A tryptophan sits on a strand of the DUF1828 domain-containing protein from Veillonella, offering its broad aromatic ring to a binder. Other aromatic residues and several acidic ones share the site. The binder here is a 114-residue nanobody.

Target sequence: MNDIKIELIEKFDRWYEFSIYMRAGDFSGKTNFGIMFSDYEKLICDIEKMYMELEGEFLINYEDSDDYVKARFKKYGHLEISAQLGGSWNENFVRLLMHTDQTMLGIILQQLKQLSR

Starting nanobody: QVQLVESGGGLVQAGGSLRLSCAASGSISSFLRSGWYRQAPGKQRELVAAIIRGGKIIYADSVKGRFTLSRDNAKNTVYLQMNSLKPEDTAVYYCNVLLNDQYWGQGTQVTVSS

Folding the sequences together gives this model.
Amino acid sequence: MNDIKIELIEKFDRWYEFSIYMRAGDFSGKTNFGIMFSDYEKLICDIEKMYMELEGEFLINYEDSDDYVKARFKKYGHLEISAQLGGSWNENFVRLLMHTDQTMLGIILQQLKQLSR
Amino acid sequence: QVQLVESGGGLVQAGGSLRLSCAASGSISSFLRSGWYRQAPGKQRELVAAIIRGGKIIYADSVKGRFTLSRDNAKNTVYLQMNSLKPEDTAVYYCNVLLNDQYWGQGTQVTVSS
Repeated sequence: MNDIKIELIEKFDRWYEFSIYMRAGDFSGKTNFGIMFSDYEKLICDIEKMYMELEGEFLINYEDSDDYVKARFKKYGHLEISAQLGGSWNENFVRLLMHTDQTMLGIILQQLKQLSR
Repeated sequence: QVQLVESGGGLVQAGGSLRLSCAASGSISSFLRSGWYRQAPGKQRELVAAIIRGGKIIYADSVKGRFTLSRDNAKNTVYLQMNSLKPEDTAVYYCNVLLNDQYWGQGTQVTVSS
């Protein structure tokens, strides 16, 4: 079972903090990210374009962290999502690879948009 | 697990100053966010000041120009210098950090008399 959950932790001024949980088969992990509002707006726009065109990529990460979530369209509308969740601070981590499609991208987009509400 | 130890609260007259300290276990420079929240009776907890990773400092509008947040990475300590205190600054002040989860101090009372 594949799953992604993006949840707001805190927002103030121009800074959004959120968690990302991912599961791919029997492996799951969760870590936290922060993003400035201008980068958040760009991320939303980029994902909207990816959803309409079924091409392109996005990356969620931040400076001085090993954690990331990257999604990239491949041929025939296949979406590859790769992630490292944890490990930036000598802690347990998981690396996940998920093969999916635009349905998962739509879920990600909806959850990211909820951060601003 | 991160442990936070706060100090420096108390009673002060309006216009006075206090300095809060928060010592953290672990490396404070690795936290996504470290700073201070406050909660007055009957109100929701609100951000006062935070250092986000990368060094940017964010202040609530109500404290800009009066409060100064700083940190000492060698001591893993975050400081909040509070000047020109007003009665409306009266609250329990909580040290807060975000790493793999949020961690909160016990809180320290700041009371500003008119």

All structures and binding effects below are computed predictions, not experimental measurements. Numbering runs sequentially along each chain, without an antibody numbering scheme.

At the start, that tryptophan, the target's W15, meets the binder's L32, I52 and I58. The binder's R33 forms a salt bridge with target E17, and its third binding loop, CDR3, makes backbone hydrogen bonds to target N32. Each trial alters the running best, initially this design.

## Trial 1: positions 32 and 99

Changing L to N at position 32 and L to I at position 99 reduces predicted binding. The binder's L32, in CDR1, lies against target W15, N32, F33 and Y62, while L99 in CDR3 meets target W89. The variant cannot be placed reliably. A polar amide may suit that aromatic patch poorly, but either change could be responsible.

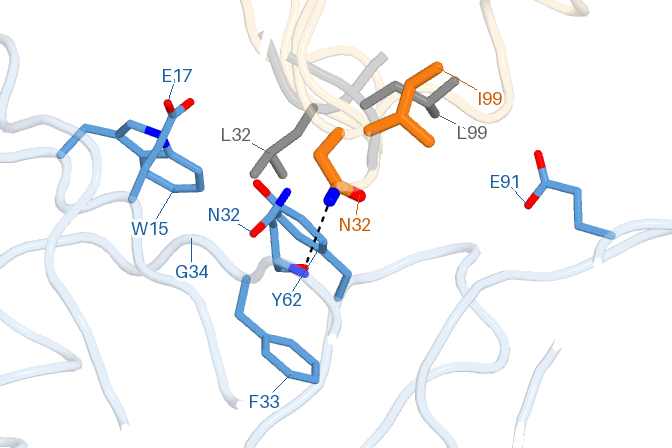
L to N at position 32 and L to I at position 99, with old side chains gray, new ones orange and target residues, including W15, F33 and Y62, blue. These views use one predicted model apiece and draw its polar contacts as dashes; a bond that most other predictions lack is treated as absent in the text.

## Trial 2: position 52

With I to L at position 52, the nanobody comes out behind in the prediction. This CDR2 isoleucine rests on target W15, and the leucine version has no dependable pose. The side chains are equal in size and similarly greasy, so shape probably matters here.

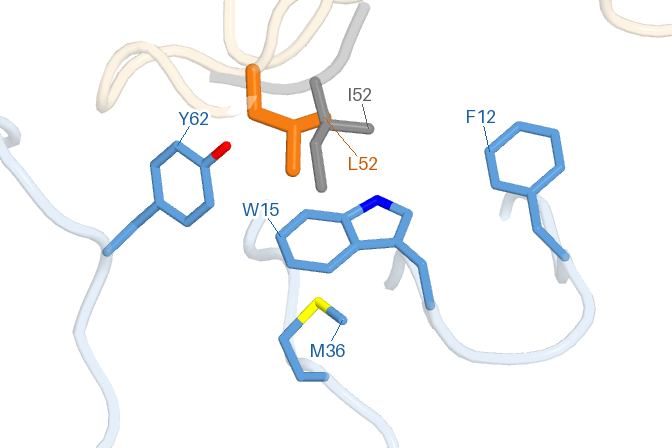
I to L at position 52, with target F12, W15 and M36.

## Trial 3: positions 50 and 53

A to Y at position 50 and R to Y at position 53 make binding less likely, by the model. In CDR2, A50 has no stable contact, whereas R53 hydrogen bonds to target Y62 and the backbone of D64. Crowding at position 50 is one possible cause, but the variant's placement is too uncertain to tell.

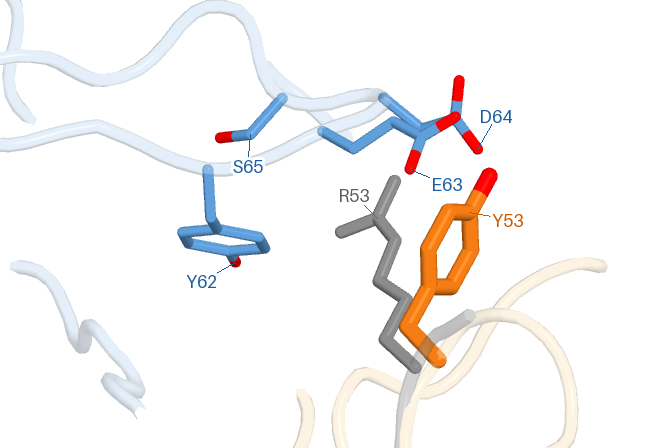
R to Y at position 53, overlaid on the earlier pose, with target Y62, E63 and D64.

## Trial 4: positions 98 and 101

L to A at position 98 and D to Y at position 101 lower predicted binding. In CDR3, L98 leans on target I9 and E17, while D101 only grazes target N32. No clear pose emerges. Alanine may leave a gap where leucine fits, though the added tyrosine could also contribute.

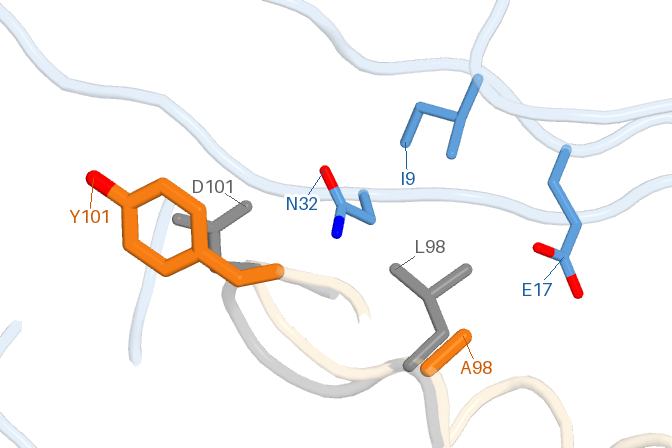
L to A at position 98 and D to Y at position 101, with target I9, E17 and N32.

## Trial 5: positions 33, 99 and 102

Combining R to Y at position 33, L to Q at position 99 and Q to V at position 102 puts the design behind in the prediction. R33 in CDR1 lies against target F12 and pairs its positive charge with E17, a salt bridge tyrosine cannot make. L99 touches target W89, and Q102 skims target I9. The new geometry is unresolved, so the lost charge is only a suspect.

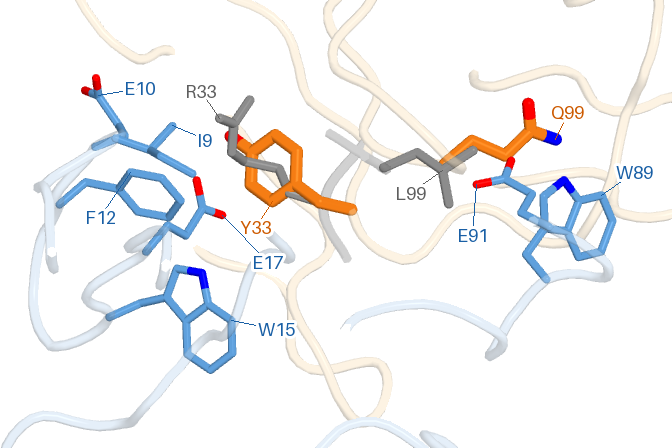
R to Y at position 33 and L to Q at position 99, overlaid on the earlier pose, with target F12, E17 and W89.

## Trial 6: positions 56 and 99

K to D at position 56 and L to Y at position 99 greatly improve predicted binding. In CDR2, D56 makes less contact with target M36 than lysine does. Y99 keeps the backbone hydrogen bond to target N32 and the contact with W89.

The gains appear elsewhere: binder R33 adds a salt bridge to target E10, and binder R53 reaches target W15 and the backbone of E63. The pair may help the nanobody settle into the site, though neither change can take sole credit. Both enter the running best.

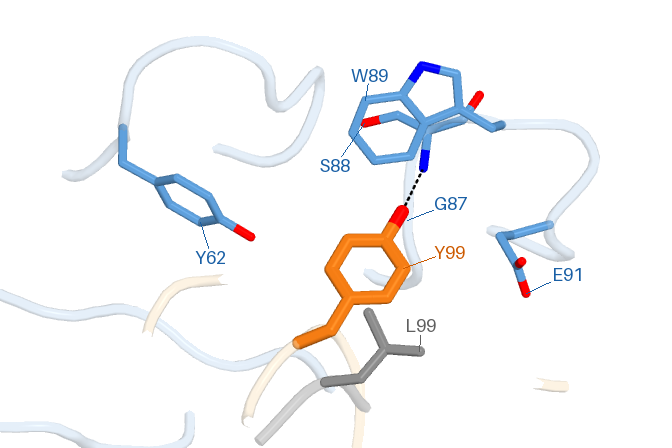
L to Y at position 99, with target S88, W89 and E91.

## Trial 7: positions 33 and 52

After R to K at position 33 and I to F at position 52, the design is far less likely to bind, by the model. In the running best, R33 bridges target E10 and E17, and I52 touches target W15. Lysine keeps the charge but lacks arginine's broad, forked tip, while phenylalanine adds bulk. Either could explain why no credible pose is found.

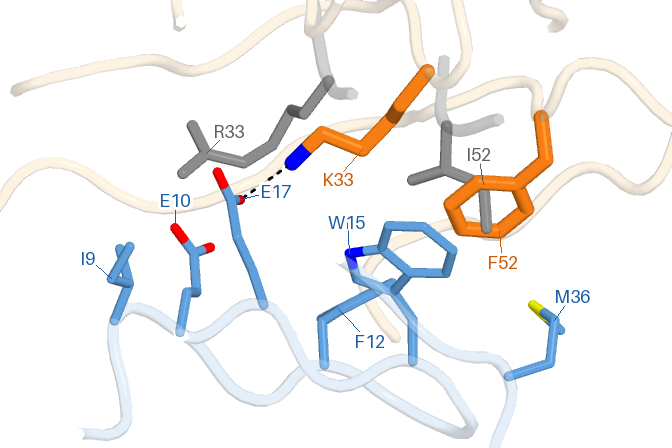
R to K at position 33 and I to F at position 52, with target E10, W15 and E17.

## Trial 8: positions 33, 100 and 102

R to N at position 33, N to S at position 100 and Q to V at position 102 sharply reduce predicted binding. Asparagine cannot replace R33's salt bridges, and serine may be too short to reproduce N100's hydrogen bonds to target E91 and the G86 backbone. Q102 has little contact to lose. Without a trustworthy new pose, these explanations remain inferences.

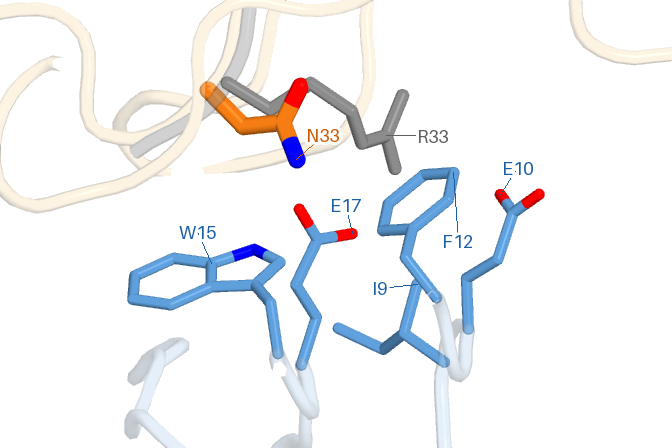
R to N at position 33, overlaid on the earlier pose, with target E10, F12 and E17.

## Trial 9: positions 32, 33 and 100

With L to M at position 32, R to S at position 33 and N to Y at position 100, the variant falls far behind in the prediction. The changes affect L32's aromatic contacts, R33's salt bridges and N100's hydrogen bonds at once. The model finds no convincing arrangement, and their separate costs are unknown.

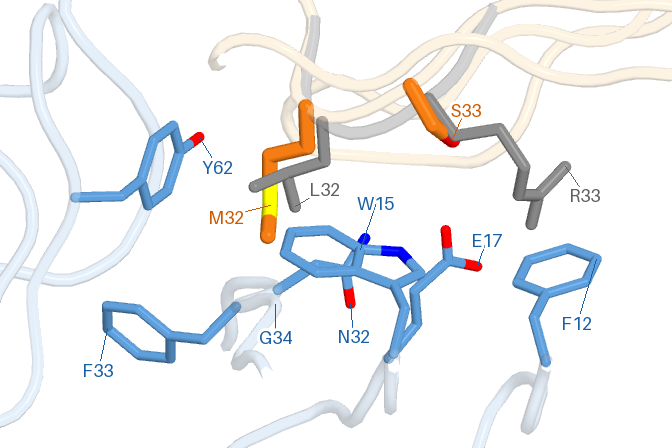
L to M at position 32 and R to S at position 33, overlaid on the earlier pose, with target W15, E17 and Y62.

## Trial 10: positions 52 and 101

I to T at position 52 and D to N at position 101 reduce predicted binding. T52 still meets target W15, and N101 stays at the fringe of target N32. However, binder S30 loses target W89, and R33 loses its bridge to target E10, suggesting a shift across the interface.

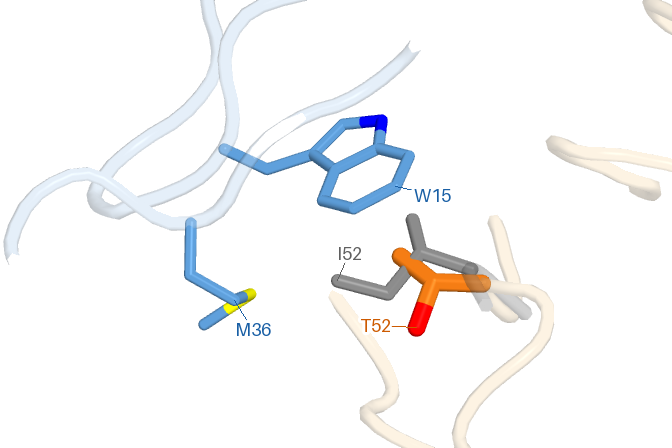
I to T at position 52, with target W15 and M36.

## Trial 11: positions 58, 99 and 102

I to V at position 58, Y to I at position 99 and Q to Y at position 102 make binding much less likely, by the model. Beforehand, I58 in CDR2 touches target F12, Y99 meets target N32 and W89, and Q102 brushes target I9. The new contacts are uncertain. Isoleucine at 99 also features in trial 1 and may fit poorly, but neither trial isolates it.

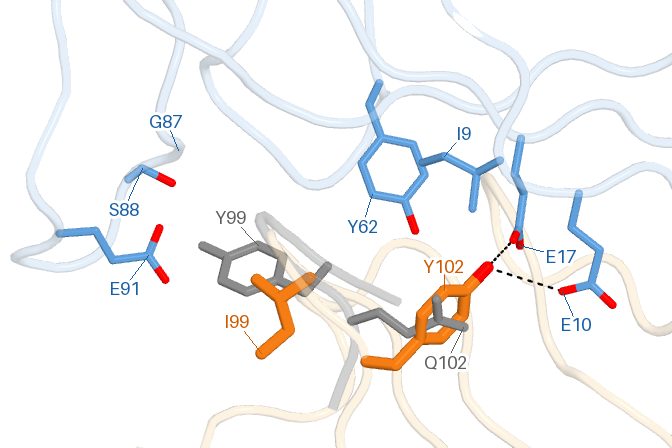
Y to I at position 99 and Q to Y at position 102, with target I9, S88 and E91.

## Trial 12: position 52

Changing I to M at position 52 leaves the design behind in the prediction. Methionine reaches target F12 as well as W15, binder R53 gains contact with target D64, and Y99 hydrogen bonds to target E91. Meanwhile, the binder's framework Y37 loses target E10, and R53 leaves W15. The added contacts may not repay those losses or the cost of ordering a flexible side chain.

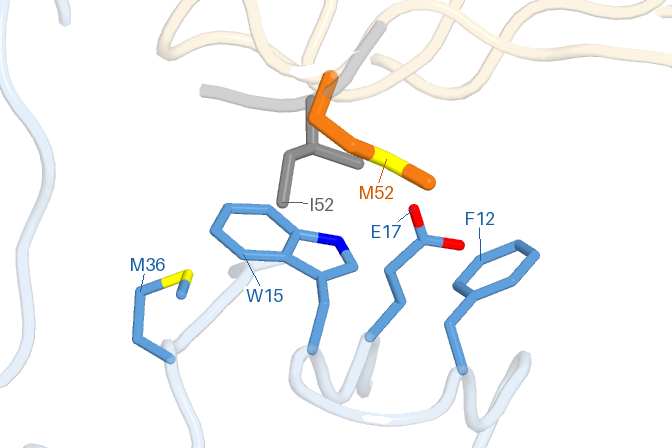
I to M at position 52, with target F12, W15 and E17.

## Trial 13: positions 52 and 56

I to T at position 52 and D to K at position 56 greatly reduce predicted binding. The old residues meet target W15 and, faintly, M36, while the variant has no settled pose. The same threonine accompanies a smaller setback in trial 10, which suggests that aspartate suits position 56 better than lysine, although those variants also differ at 101.

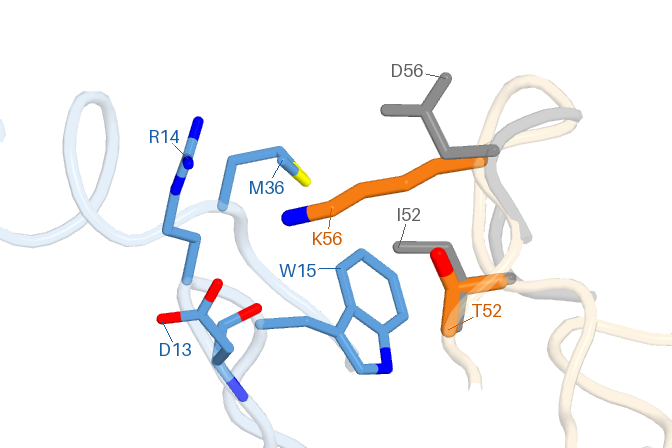
I to T at position 52 and D to K at position 56, overlaid on the earlier pose, with target R14, W15 and M36.

## Trial 14: position 52

With I to N at position 52, the nanobody comes out ahead in the prediction. N52 keeps the contact with target W15. Binder R53 gains target S65 and a hydrogen bond to the D64 backbone, and D56 closes onto target M36. In exchange, binder S30, Y37 and R53 lose their packing against target W89, E10 and W15, respectively.

A compact, flat amide may sit well beside the tryptophan ring, though these mixed contacts do not fully explain the gain. N52 joins the running best.

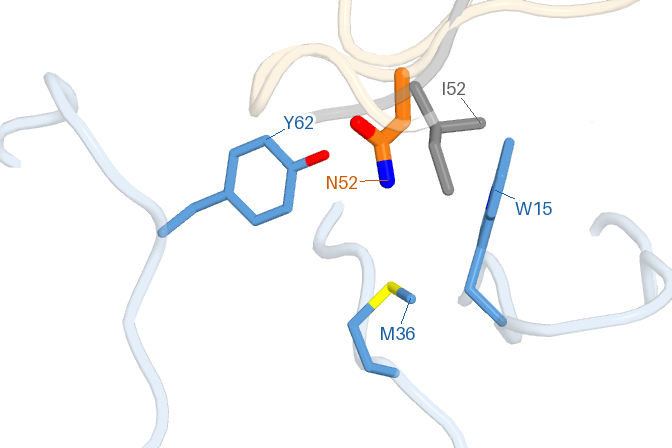
I to N at position 52, with target W15, M36 and Y62.

## Trial 15: positions 30, 101 and 102

S to T at position 30, D to N at position 101 and Q to E at position 102 leave predicted binding essentially unchanged. These positions have little or no target contact before or after. Binder N100 gains a backbone hydrogen bond to target N32 while R33 loses its bridge to target E10, perhaps an even trade. The changes are not kept.

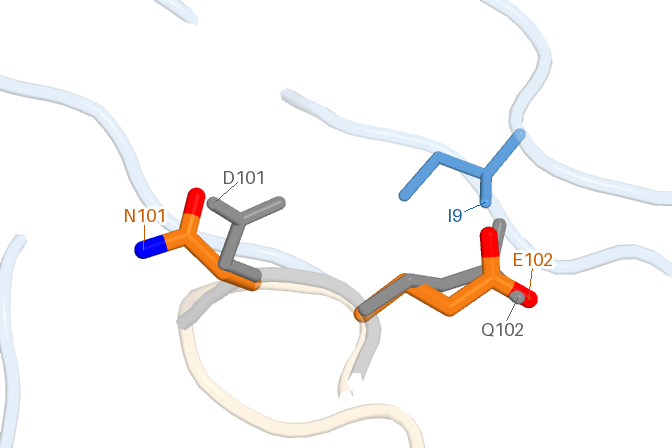
D to N at position 101 and Q to E at position 102, with target I9.

## Trial 16: positions 53, 54 and 101

R to Y at position 53, G to A at position 54 and D to N at position 101 make binding more likely, by the model. Where R53 follows the target loop from Y62 to S65, Y53 lies against target G34 and Y62 and hydrogen bonds to the M36 backbone. A54 adds its own contact with M36, while N101 remains peripheral. Binder S30 gains hydrogen bonds to target Y62 and D64, and L32 reaches target E17.

CDR2 seems to fit the target strand more closely, and all three changes carry forward. The same tyrosine appears in trial 3, so that setback may reflect Y50 or the different surrounding sequence.

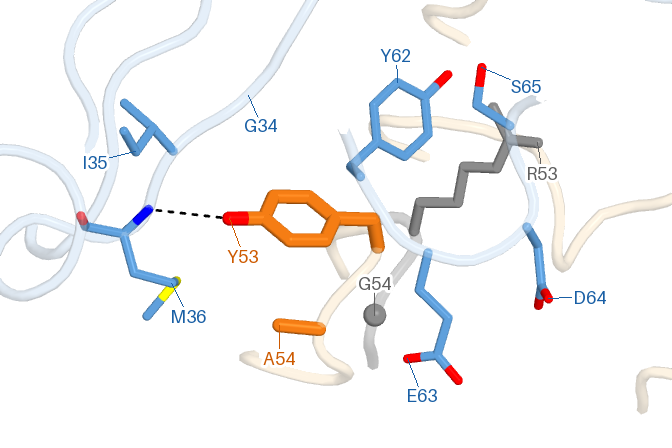
R to Y at position 53 and G to A at position 54, with target G34, M36 and Y62.

## Trial 17: positions 30, 58 and 99

S to E at position 30, I to Q at position 58 and Y to H at position 99 improve predicted binding. E30 trades serine's hydrogen bonds with target Y62 and D64 for one with W89. Q58 retains contact with target F12, D13 and W15 and adds a hydrogen bond to the D13 backbone, something isoleucine's side chain cannot do. H99 keeps the backbone bond to target N32 but releases G87 and S88.

Elsewhere, binder A50 gains target F12, and D56 loses some packing against target R14. The new hydrogen bonds may drive the gain, but no change is tested alone. All three are kept.

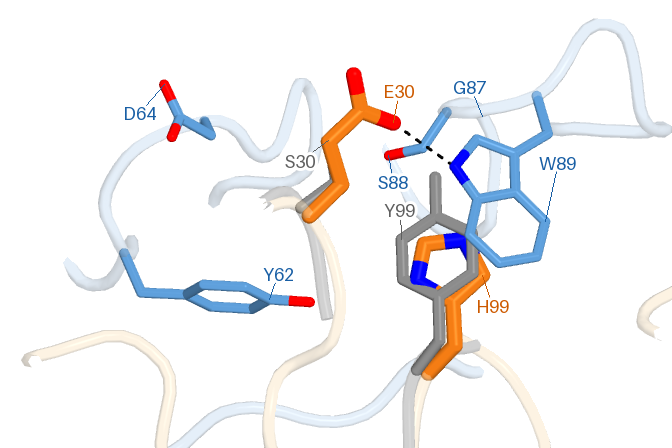
Y to H at position 99 and S to E at position 30, with target Y62, S88 and W89.

## What this target wants

The design from trial 17 is the overall best, far ahead of the start in the prediction and with a confidently modelled interface. It carries E30, N52, Y53, A54, D56, Q58, H99 and N101.

Final nanobody: QVQLVESGGGLVQAGGSLRLSCAASGSISEFLRSGWYRQAPGKQRELVAAINYAGDIQYADSVKGRFTLSRDNAKNTVYLQMNSLKPEDTAVYYCNVLHNNQYWGQGTQVTVSS

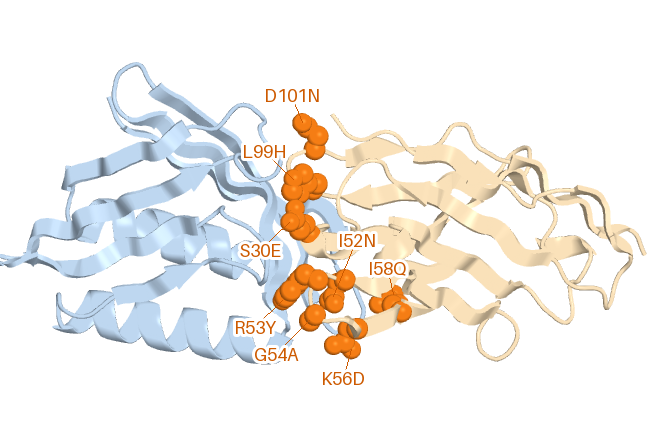
The whole final complex, with the target pale blue, the binder pale orange and side chains that differ from the start as orange spheres.

The predictions favor keeping a leucine at binder position 32 against target F33 and Y62, and an arginine at 33 spanning target E10 and E17. In CDR3, they favor L98 against target I9, backbone hydrogen bonds from 99 and 100 to target N32, and an N100 side chain that reaches target E91.

Around target W15, the preferred CDR2 combines close packing with polar groups: a compact amide at 52, an aromatic ring at 53 next to a small alanine, and a hydrogen-bonding glutamine at 58. An acid suits 56, which forms a salt bridge with target R14 in the final model. Binder positions 101 and 102 contribute little contact.

The predictions argue against leucine or methionine at 52, and, less directly, against lysine at 56 or isoleucine at 99. Every variant that replaces the binder's L32, R33, L98 or N100 also falls behind, although always with other changes present, so those residues are the ones to disturb last.